# Fitting a minibinder to nucleoside-triphosphatase HA346_02130

How does a small protein hold on to a surface that is both charged and greasy? That was the problem posed by our target, nucleoside-triphosphatase HA346_02130. Its site mixed arginines, lysines and a few acids with leucine, valine, methionine and aromatic rings. Charged groups need partners to repay the water they lose, while nonpolar patches need covering, and a 72-residue minibinder had to manage both.

Every structure here was computed, as was every verdict on whether binding rose, fell or held, and nothing was measured.

The target sequence: MKNLLITGRPGCGKTTLIKKILEGANLPIGGFYTEEIRERGARKGFRILTAEGKTGVLAHADFKGEPRVGKYGVNLKDFEKIAVLSMLEGLKKKKPIVVDEIGRMELFSEEFRRVLTRALDERIVIGTILMKSHEFADRIRERADVEVLLLTPDNEAEILNKVLASLNEKKSLNSEGRCEFF

The starting binder: MPPRRYFRLDANGGLYAYTEEDRAAGEGDIFLYLDDRDLPPPPPDAAGTEISEAEADALVRAAFERWQRRRR

In silico complex, binder last:
Amino acid sequence: MKNLLITGRPGCGKTTLIKKILEGANLPIGGFYTEEIRERGARKGFRILTAEGKTGVLAHADFKGEPRVGKYGVNLKDFEKIAVLSMLEGLKKKKPIVVDEIGRMELFSEEFRRVLTRALDERIVIGTILMKSHEFADRIRERADVEVLLLTPDNEAEILNKVLASLNEKKSLNSEGRCEFF
Amino acid sequence: MPPRRYFRLDANGGLYAYTEEDRAAGEGDIFLYLDDRDLPPPPPDAAGTEISEAEADALVRAAFERWQRRRR
């Protein structure tokens, strides 16, 4: 099994696809996805939602200080205590790990980079990755154990089926490869 | 919500895309899809041709296919 990372232009539906993966999966999954925070239609930031149902703030226009992406201050403490912790707990329990997104905000966290690398080494990551060049993201895309999939307006179902089939393959292997006696 | 606008840059054929919301937020999304190299952001007055979303999708697909070939 390889790690599966979905990329695509901004606004192509990556988070929507991640949610469909989570809804269609028949096994426990760790990790997180992100959504915009909007107030009266205006984007104010981005929230974190974990597979376990915890929420937090990834970034917000009202946060002062560093690091920042545009007008949004990045809340590394929330991100690490909520999103990265969910990844770490899933890794410990040998669950597949959903990561939405391997992106500029998340990559400010050294703890995220460390935990993500461990999860990738275990070949359990299903995620999204920014399309733009970034030193760390470029190295991830070049890994032999990573397959990058381009999401387009007309291939969502194909990608969804590929990811769900990969998750079912991992479930079947775990079920068949363990003997309780030994 | 203002639509995303797409441009093909004259200098390098790269894709530049933004929404007015992203620009107003100061996070401006100069989007040069990966080739083998990091491309610098275009200058503020860089020339380009506005293209459709379908044309932008085609540029992204072509760039992705080139990247894949270099990995193989």

Each new design was built on the best one so far, the working design, and compared with it.

## A25P+E53Y

We begin with substitutions in both binder helices. A25, in the first, rested against the target's K71, and E53, in the second, formed a salt bridge with the target's R9. With A25P+E53Y, the complex was predicted to form less readily.

P25 lost touch with K71, and the binder's E27 lost its salt bridge to the target's R43. Y53 still lay against R9 and hydrogen-bonded to it, but offered no charge. Either substitution could have been responsible, and we kept neither.

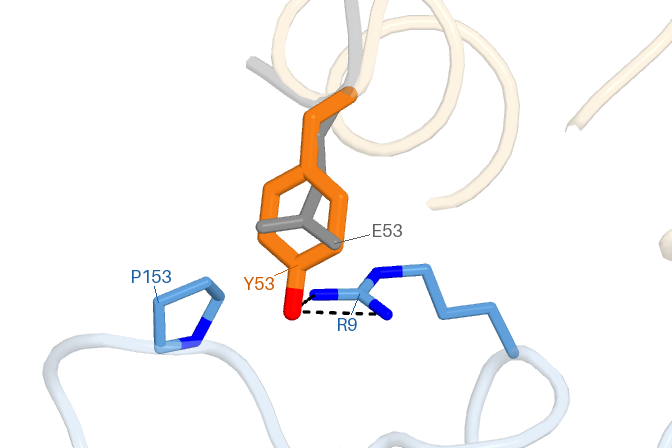
E53Y near the target's R9 and P153, with the old side chain in gray, the new one in orange and target residues in blue. Throughout, dashed lines are the polar contacts of just the one model drawn; only those that persist from model to model count as bonds in the text.

## E27Y+D38N

The binder's loop residue E27 paired with the target's R43 and leaned on its Y72, while binder D38 had no lasting contact. Under this variant, the modelled interaction was favoured.

Y27 gave up the salt bridge but nestled among the target's R43, F46, V69, Y72 and M105, and binder A25 now reached Y72 too. N38 stayed off the interface. An aromatic ring plausibly suited this largely nonpolar patch better than a carboxylate, although the substitutions were never separated. Both went into the working design.

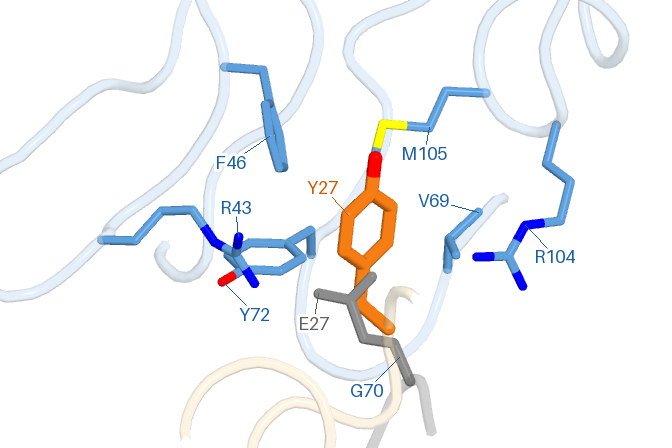
E27Y with the target's R43, F46, V69, G70, Y72, R104 and M105.

## I30W

Further along that loop, the binder's I30 had no persistent partner in the working design. In terms of predicted binding, I30W was an improvement.

The tryptophan spread over the target's R9, P10 and M131. Nearby, the binder's Y27 slipped off target R43 and gained a backbone hydrogen bond to target R104. The broad indole probably covered surface that isoleucine could not reach, and proline, methionine and the stem of an arginine all make good neighbours for a ring. We carried W30 forward.

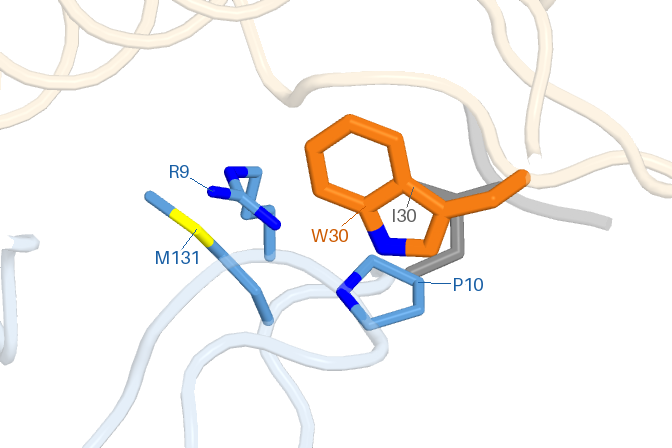
I30W with the target's R9, P10 and M131.

## D57W

In the binder's second helix, D57 lay against the target's R9 and P153 and formed a salt bridge with R9. Variant D57W was classed as affinity-lowering in the prediction.

W57 actually touched more of the target, adding C12, L151 and T152. But the salt bridge was gone, and the binder's R4 moved close to R9, positive against positive. The extra surface apparently could not pay for the poorer charge balance, so D57 stayed.

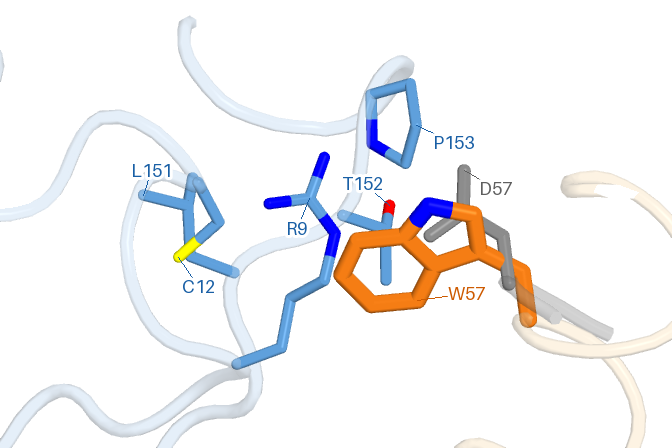
D57W with the target's R9, C12, L151, T152 and P153.

## D35F

The binder's D35 sat in a loop, with no regular hold on the target. According to the structural model, D35F decreased binding.

F35 reached the target's T7, M131 and R141. Meanwhile binder W30 let go of R9 and M131, and binder F64 let go of T7. The newcomer seems to have competed for surface that was already well served, and we set it aside.

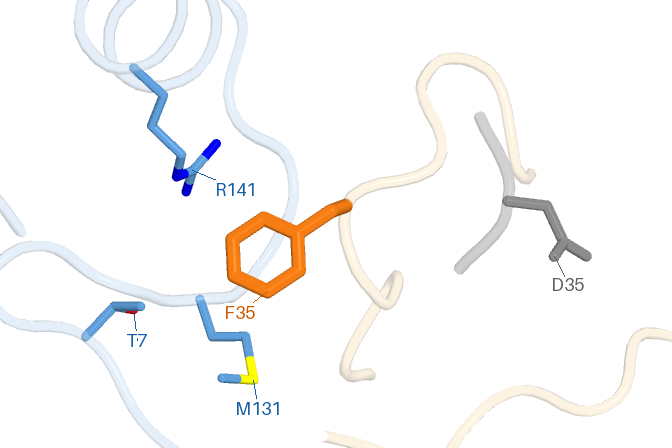
D35F with the target's T7, M131 and R141, the old binder overlaid on the new pose.

## F7Y+D35F

Here the same loop substitution came with one at F7, in the binder's first strand. Neither original residue made lasting target contact. Predicted engagement of the target waned.

Y7 remained out of contact, F35 only grazed the target's T7, M131 and R141, and binder F64 again lost T7. The resemblance to D35F alone suggested the same cause, and the working design stood.

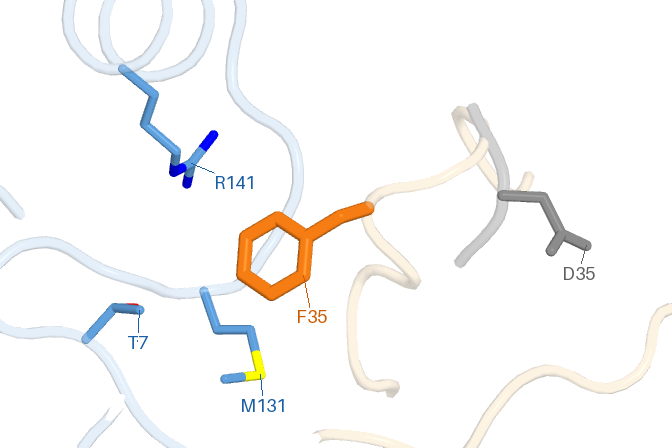
D35F in the double variant, with the target's T7, M131 and R141 and the old binder overlaid on the new pose.

## D29Q+W67R

The binder's loop residue D29 just brushed the target's K132, while W67, late in the second helix, rested on the target's R141 and V148. With both replaced, the complex was expected to form less readily.

Q29 skimmed the target's R104. R67 hydrogen-bonded to the backbone of target M131, but left V148 and brought its positive charge close to R141. Repulsion and lost nonpolar cover offered a reasonable explanation, though D29Q may have contributed. Neither was kept.

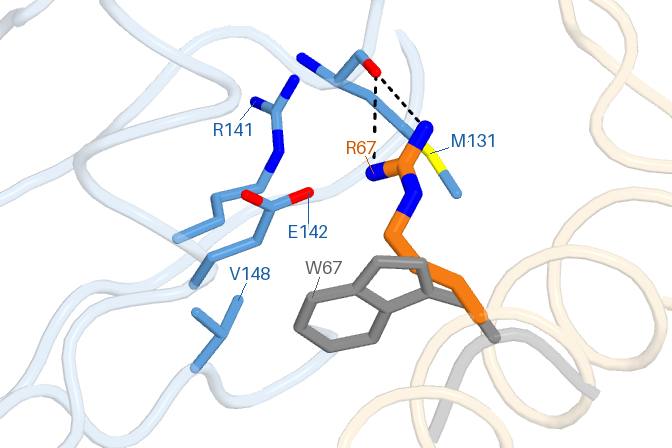
W67R with the target's M131, R141, E142 and V148.

## F7Y+R61I

This design combined the substitution at the binder's noncontacting F7 with one at R61, in the second helix, which touched the target's T152 and formed a salt bridge with its D154. Under this variant, the computed interaction was essentially unaffected.

Y7 again found no partner. I61 gave up the salt bridge but lay against the target's L150 and T152, perhaps an even trade. The working design remained as it was.

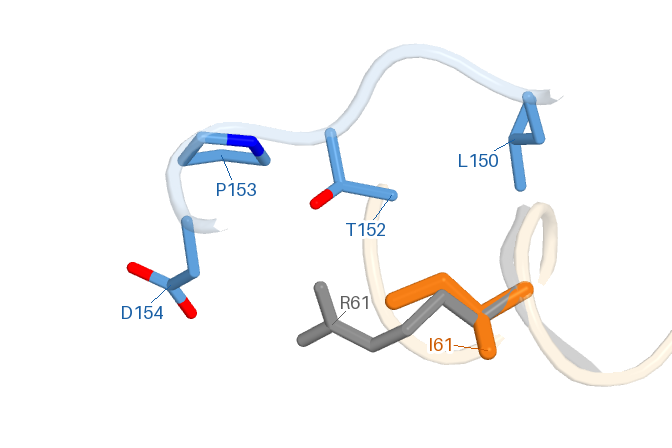
R61I in the double variant, with the target's L150, T152, P153 and D154.

## F7Y

What about changing the binder's F7 alone, away from any target contact? For predicted binding, F7Y was neither a gain nor a loss.

The added hydroxyl met nothing on the target, which probably explains the indifference. It also supported D35F as the liability in their earlier pairing. We retained F7.

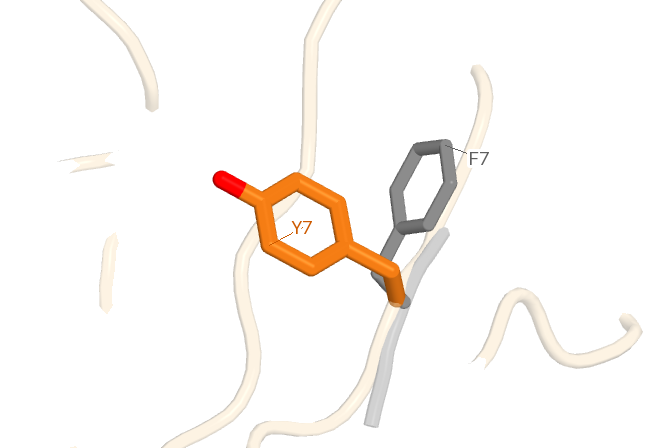
F7Y, with no target residue close enough to be drawn.

## G28P

The binder's G28, next to Y27 in the loop, had no sustained contact. The prediction marked G28P as affinity-preserving.

The proline touched the target's R104, while binder Y27 lost its backbone hydrogen bond to that same residue. One interaction may simply have replaced another, and glycine stayed.

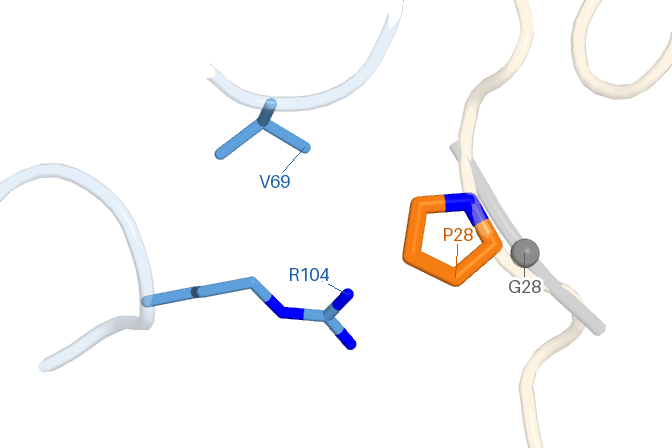
G28P with the target's V69 and R104.

## R61I

Now the binder's R61, partner of the target's T152 and D154, was replaced on its own. According to the model, R61I left binding about the same.

I61 once more settled against the target's L150 and T152. So the salt bridge looked dispensable, at least with nonpolar contact in its place. Without a gain, the substitution was not adopted.

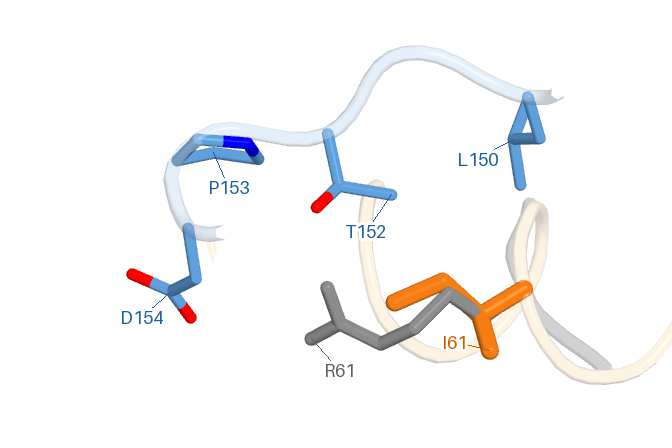
R61I alone, with the target's L150, T152, P153 and D154.

## E21Q+D29P

In the binder's first helix, E21 formed a salt bridge with the target's R38, lay along its R43 and hydrogen-bonded to the R43 backbone. Binder D29 had only its faint contact with target K132. Modelled engagement by E21Q+D29P waned sharply.

The binder shifted its pose. Q21 touched only the target's G41, P29 had no partner, and binder A25 lost the target's K71 and Y72, although binder D22 picked up the bonds to R38 and the R43 backbone. Removing the charge, constraining the loop with proline, or both could have unseated this region. We kept neither change.

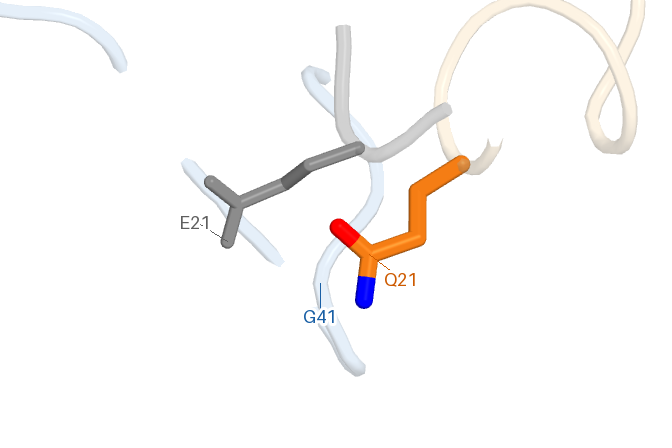
E21Q with the target's G41, the old binder overlaid on the new pose.

## F64I

From the second helix, the binder's F64 lay across the target's strand residues T7, V148, L149 and L150. With F64I, the complex was predicted to form far less readily.

Isoleucine made only glancing contact with T7 and L150. It was still hydrophobic, but its short, branched shape apparently could not span the patch as a flat ring did. F64 stayed.

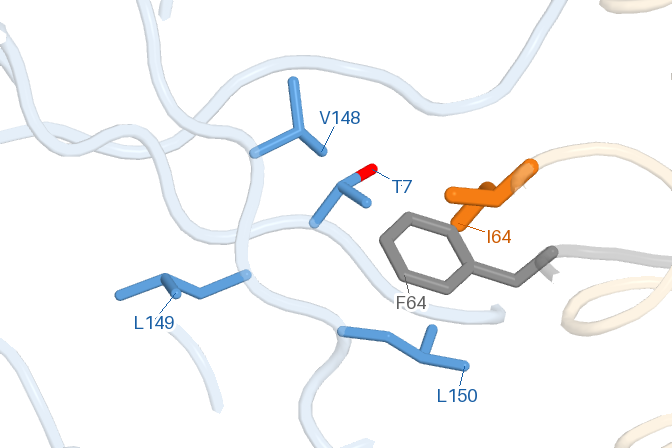
F64I with the target's T7, V148, L149 and L150.

## E21D+V60I

This design shortened the binder's E21, partner of the target's R38 and R43, and enlarged its V60, which sat in the second helix against the target's M131 and L150. Under this variant, the predicted interaction was disfavoured.

D21 kept the charge yet lost those contacts. I60 held its neighbours and added the target's R9, while binder F64 came off target T7. Too little reach at one position or crowding at the other could account for this, and both were dropped.

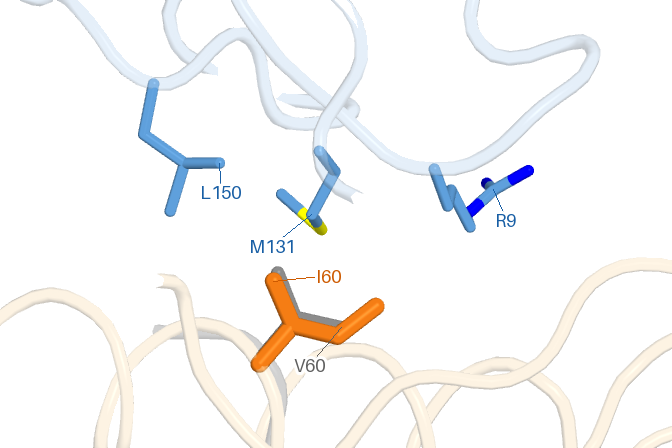
V60I with the target's R9, M131 and L150.

## R37K+P43E

These were both binder loop positions: R37 formed a salt bridge with the target's E142, and P43 was off the interface. In computed binding, the pair brought neither gain nor loss.

Neither K37 nor E43 held on to the target. The lost bridge may have been worth little, as is common for charge pairs exposed to water. The working design was unchanged.

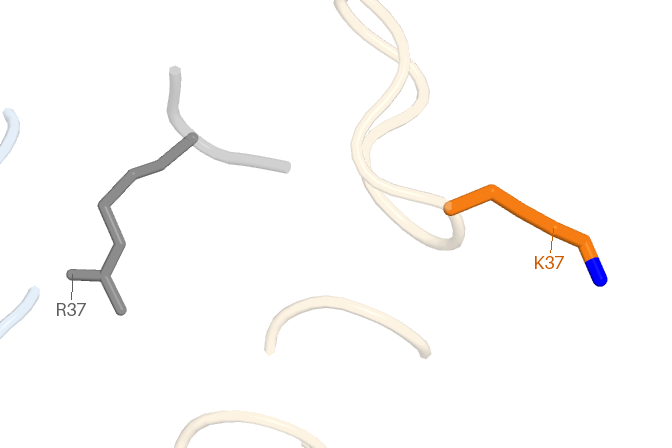
R37K, the old binder overlaid on the new pose, with no target residue close enough to be drawn.

## F64M

We return to the binder's F64 and its seat on the target's T7, V148, L149 and L150. F64M was rated affinity-lowering by the prediction.

Methionine retained only L150. Its penalty was smaller than isoleucine's, perhaps because a longer, flexible chain adapts better, but neither reproduced the ring's coverage. We stayed with phenylalanine.

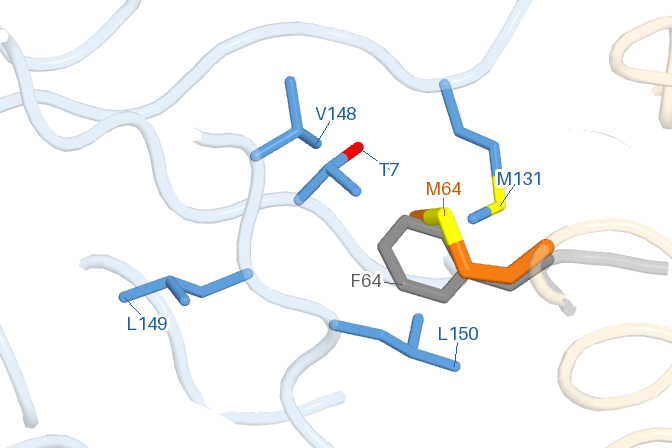
F64M with the target's T7, M131, V148, L149 and L150.

## E21D+R37K

Both substitutions conserved charge, at binder E21, which held the target's R38 and R43, and at binder R37, which paired with its E142. According to the structural model, they decreased binding.

D21 managed the salt bridge to R38 but lost R43, and K37 only brushed the target's S133 and D138. Since R37K had been tolerated in another pairing, suspicion fell on the shorter acid, though E21D was never tried alone. Neither was adopted.

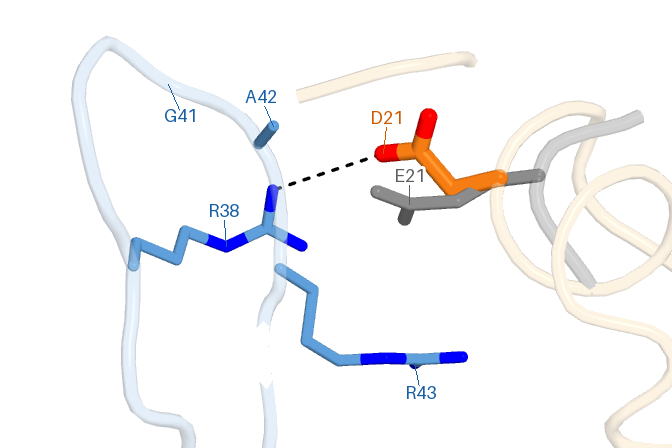
E21D with the target's R38, G41, A42 and R43.

## What this target wanted

The best design overall was E27Y+D38N+I30W. It was predicted to bind far better than the start, with a confidently modelled interface.

Its sequence: MPPRRYFRLDANGGLYAYTEEDRAAGYGDWFLYLDDRNLPPPPPDAAGTEISEAEADALVRAAFERWQRRRR

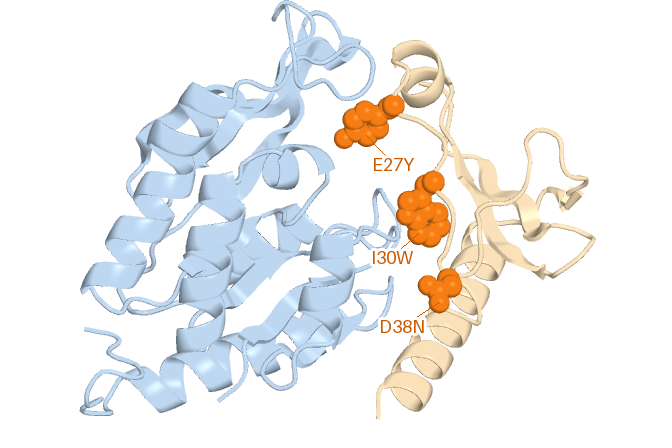
The whole final complex, with the target in pale blue, the binder in pale orange and side chains that differ from the start as orange spheres.

The predictions favoured aromatic rings at particular binder positions: Y27 against the target's F46, V69 and Y72, W30 over its R9, P10 and M131, and F64 across its T7 and V148 to L150. The evidence was most direct for W30 and F64. Binder V60 and W67 extended that nonpolar cover.

They also favoured keeping acids beside the target's arginines: binder D57 and probably E53 at R9, and a full-length glutamate at binder position 21 for R38 and R43, though the last two were changed only in combinations. Binder positions 7, 28, 37, 43 and 61 tolerated the substitutions tried.

What the models discouraged was trading those acids for rings, replacing F64 with an aliphatic side chain, crowding established contacts from position 35 and, probably, placing a positive charge beside the target's R141. Extra contact was predicted to help where it left the charge pairs at R9 and R38 intact and the other rings well seated.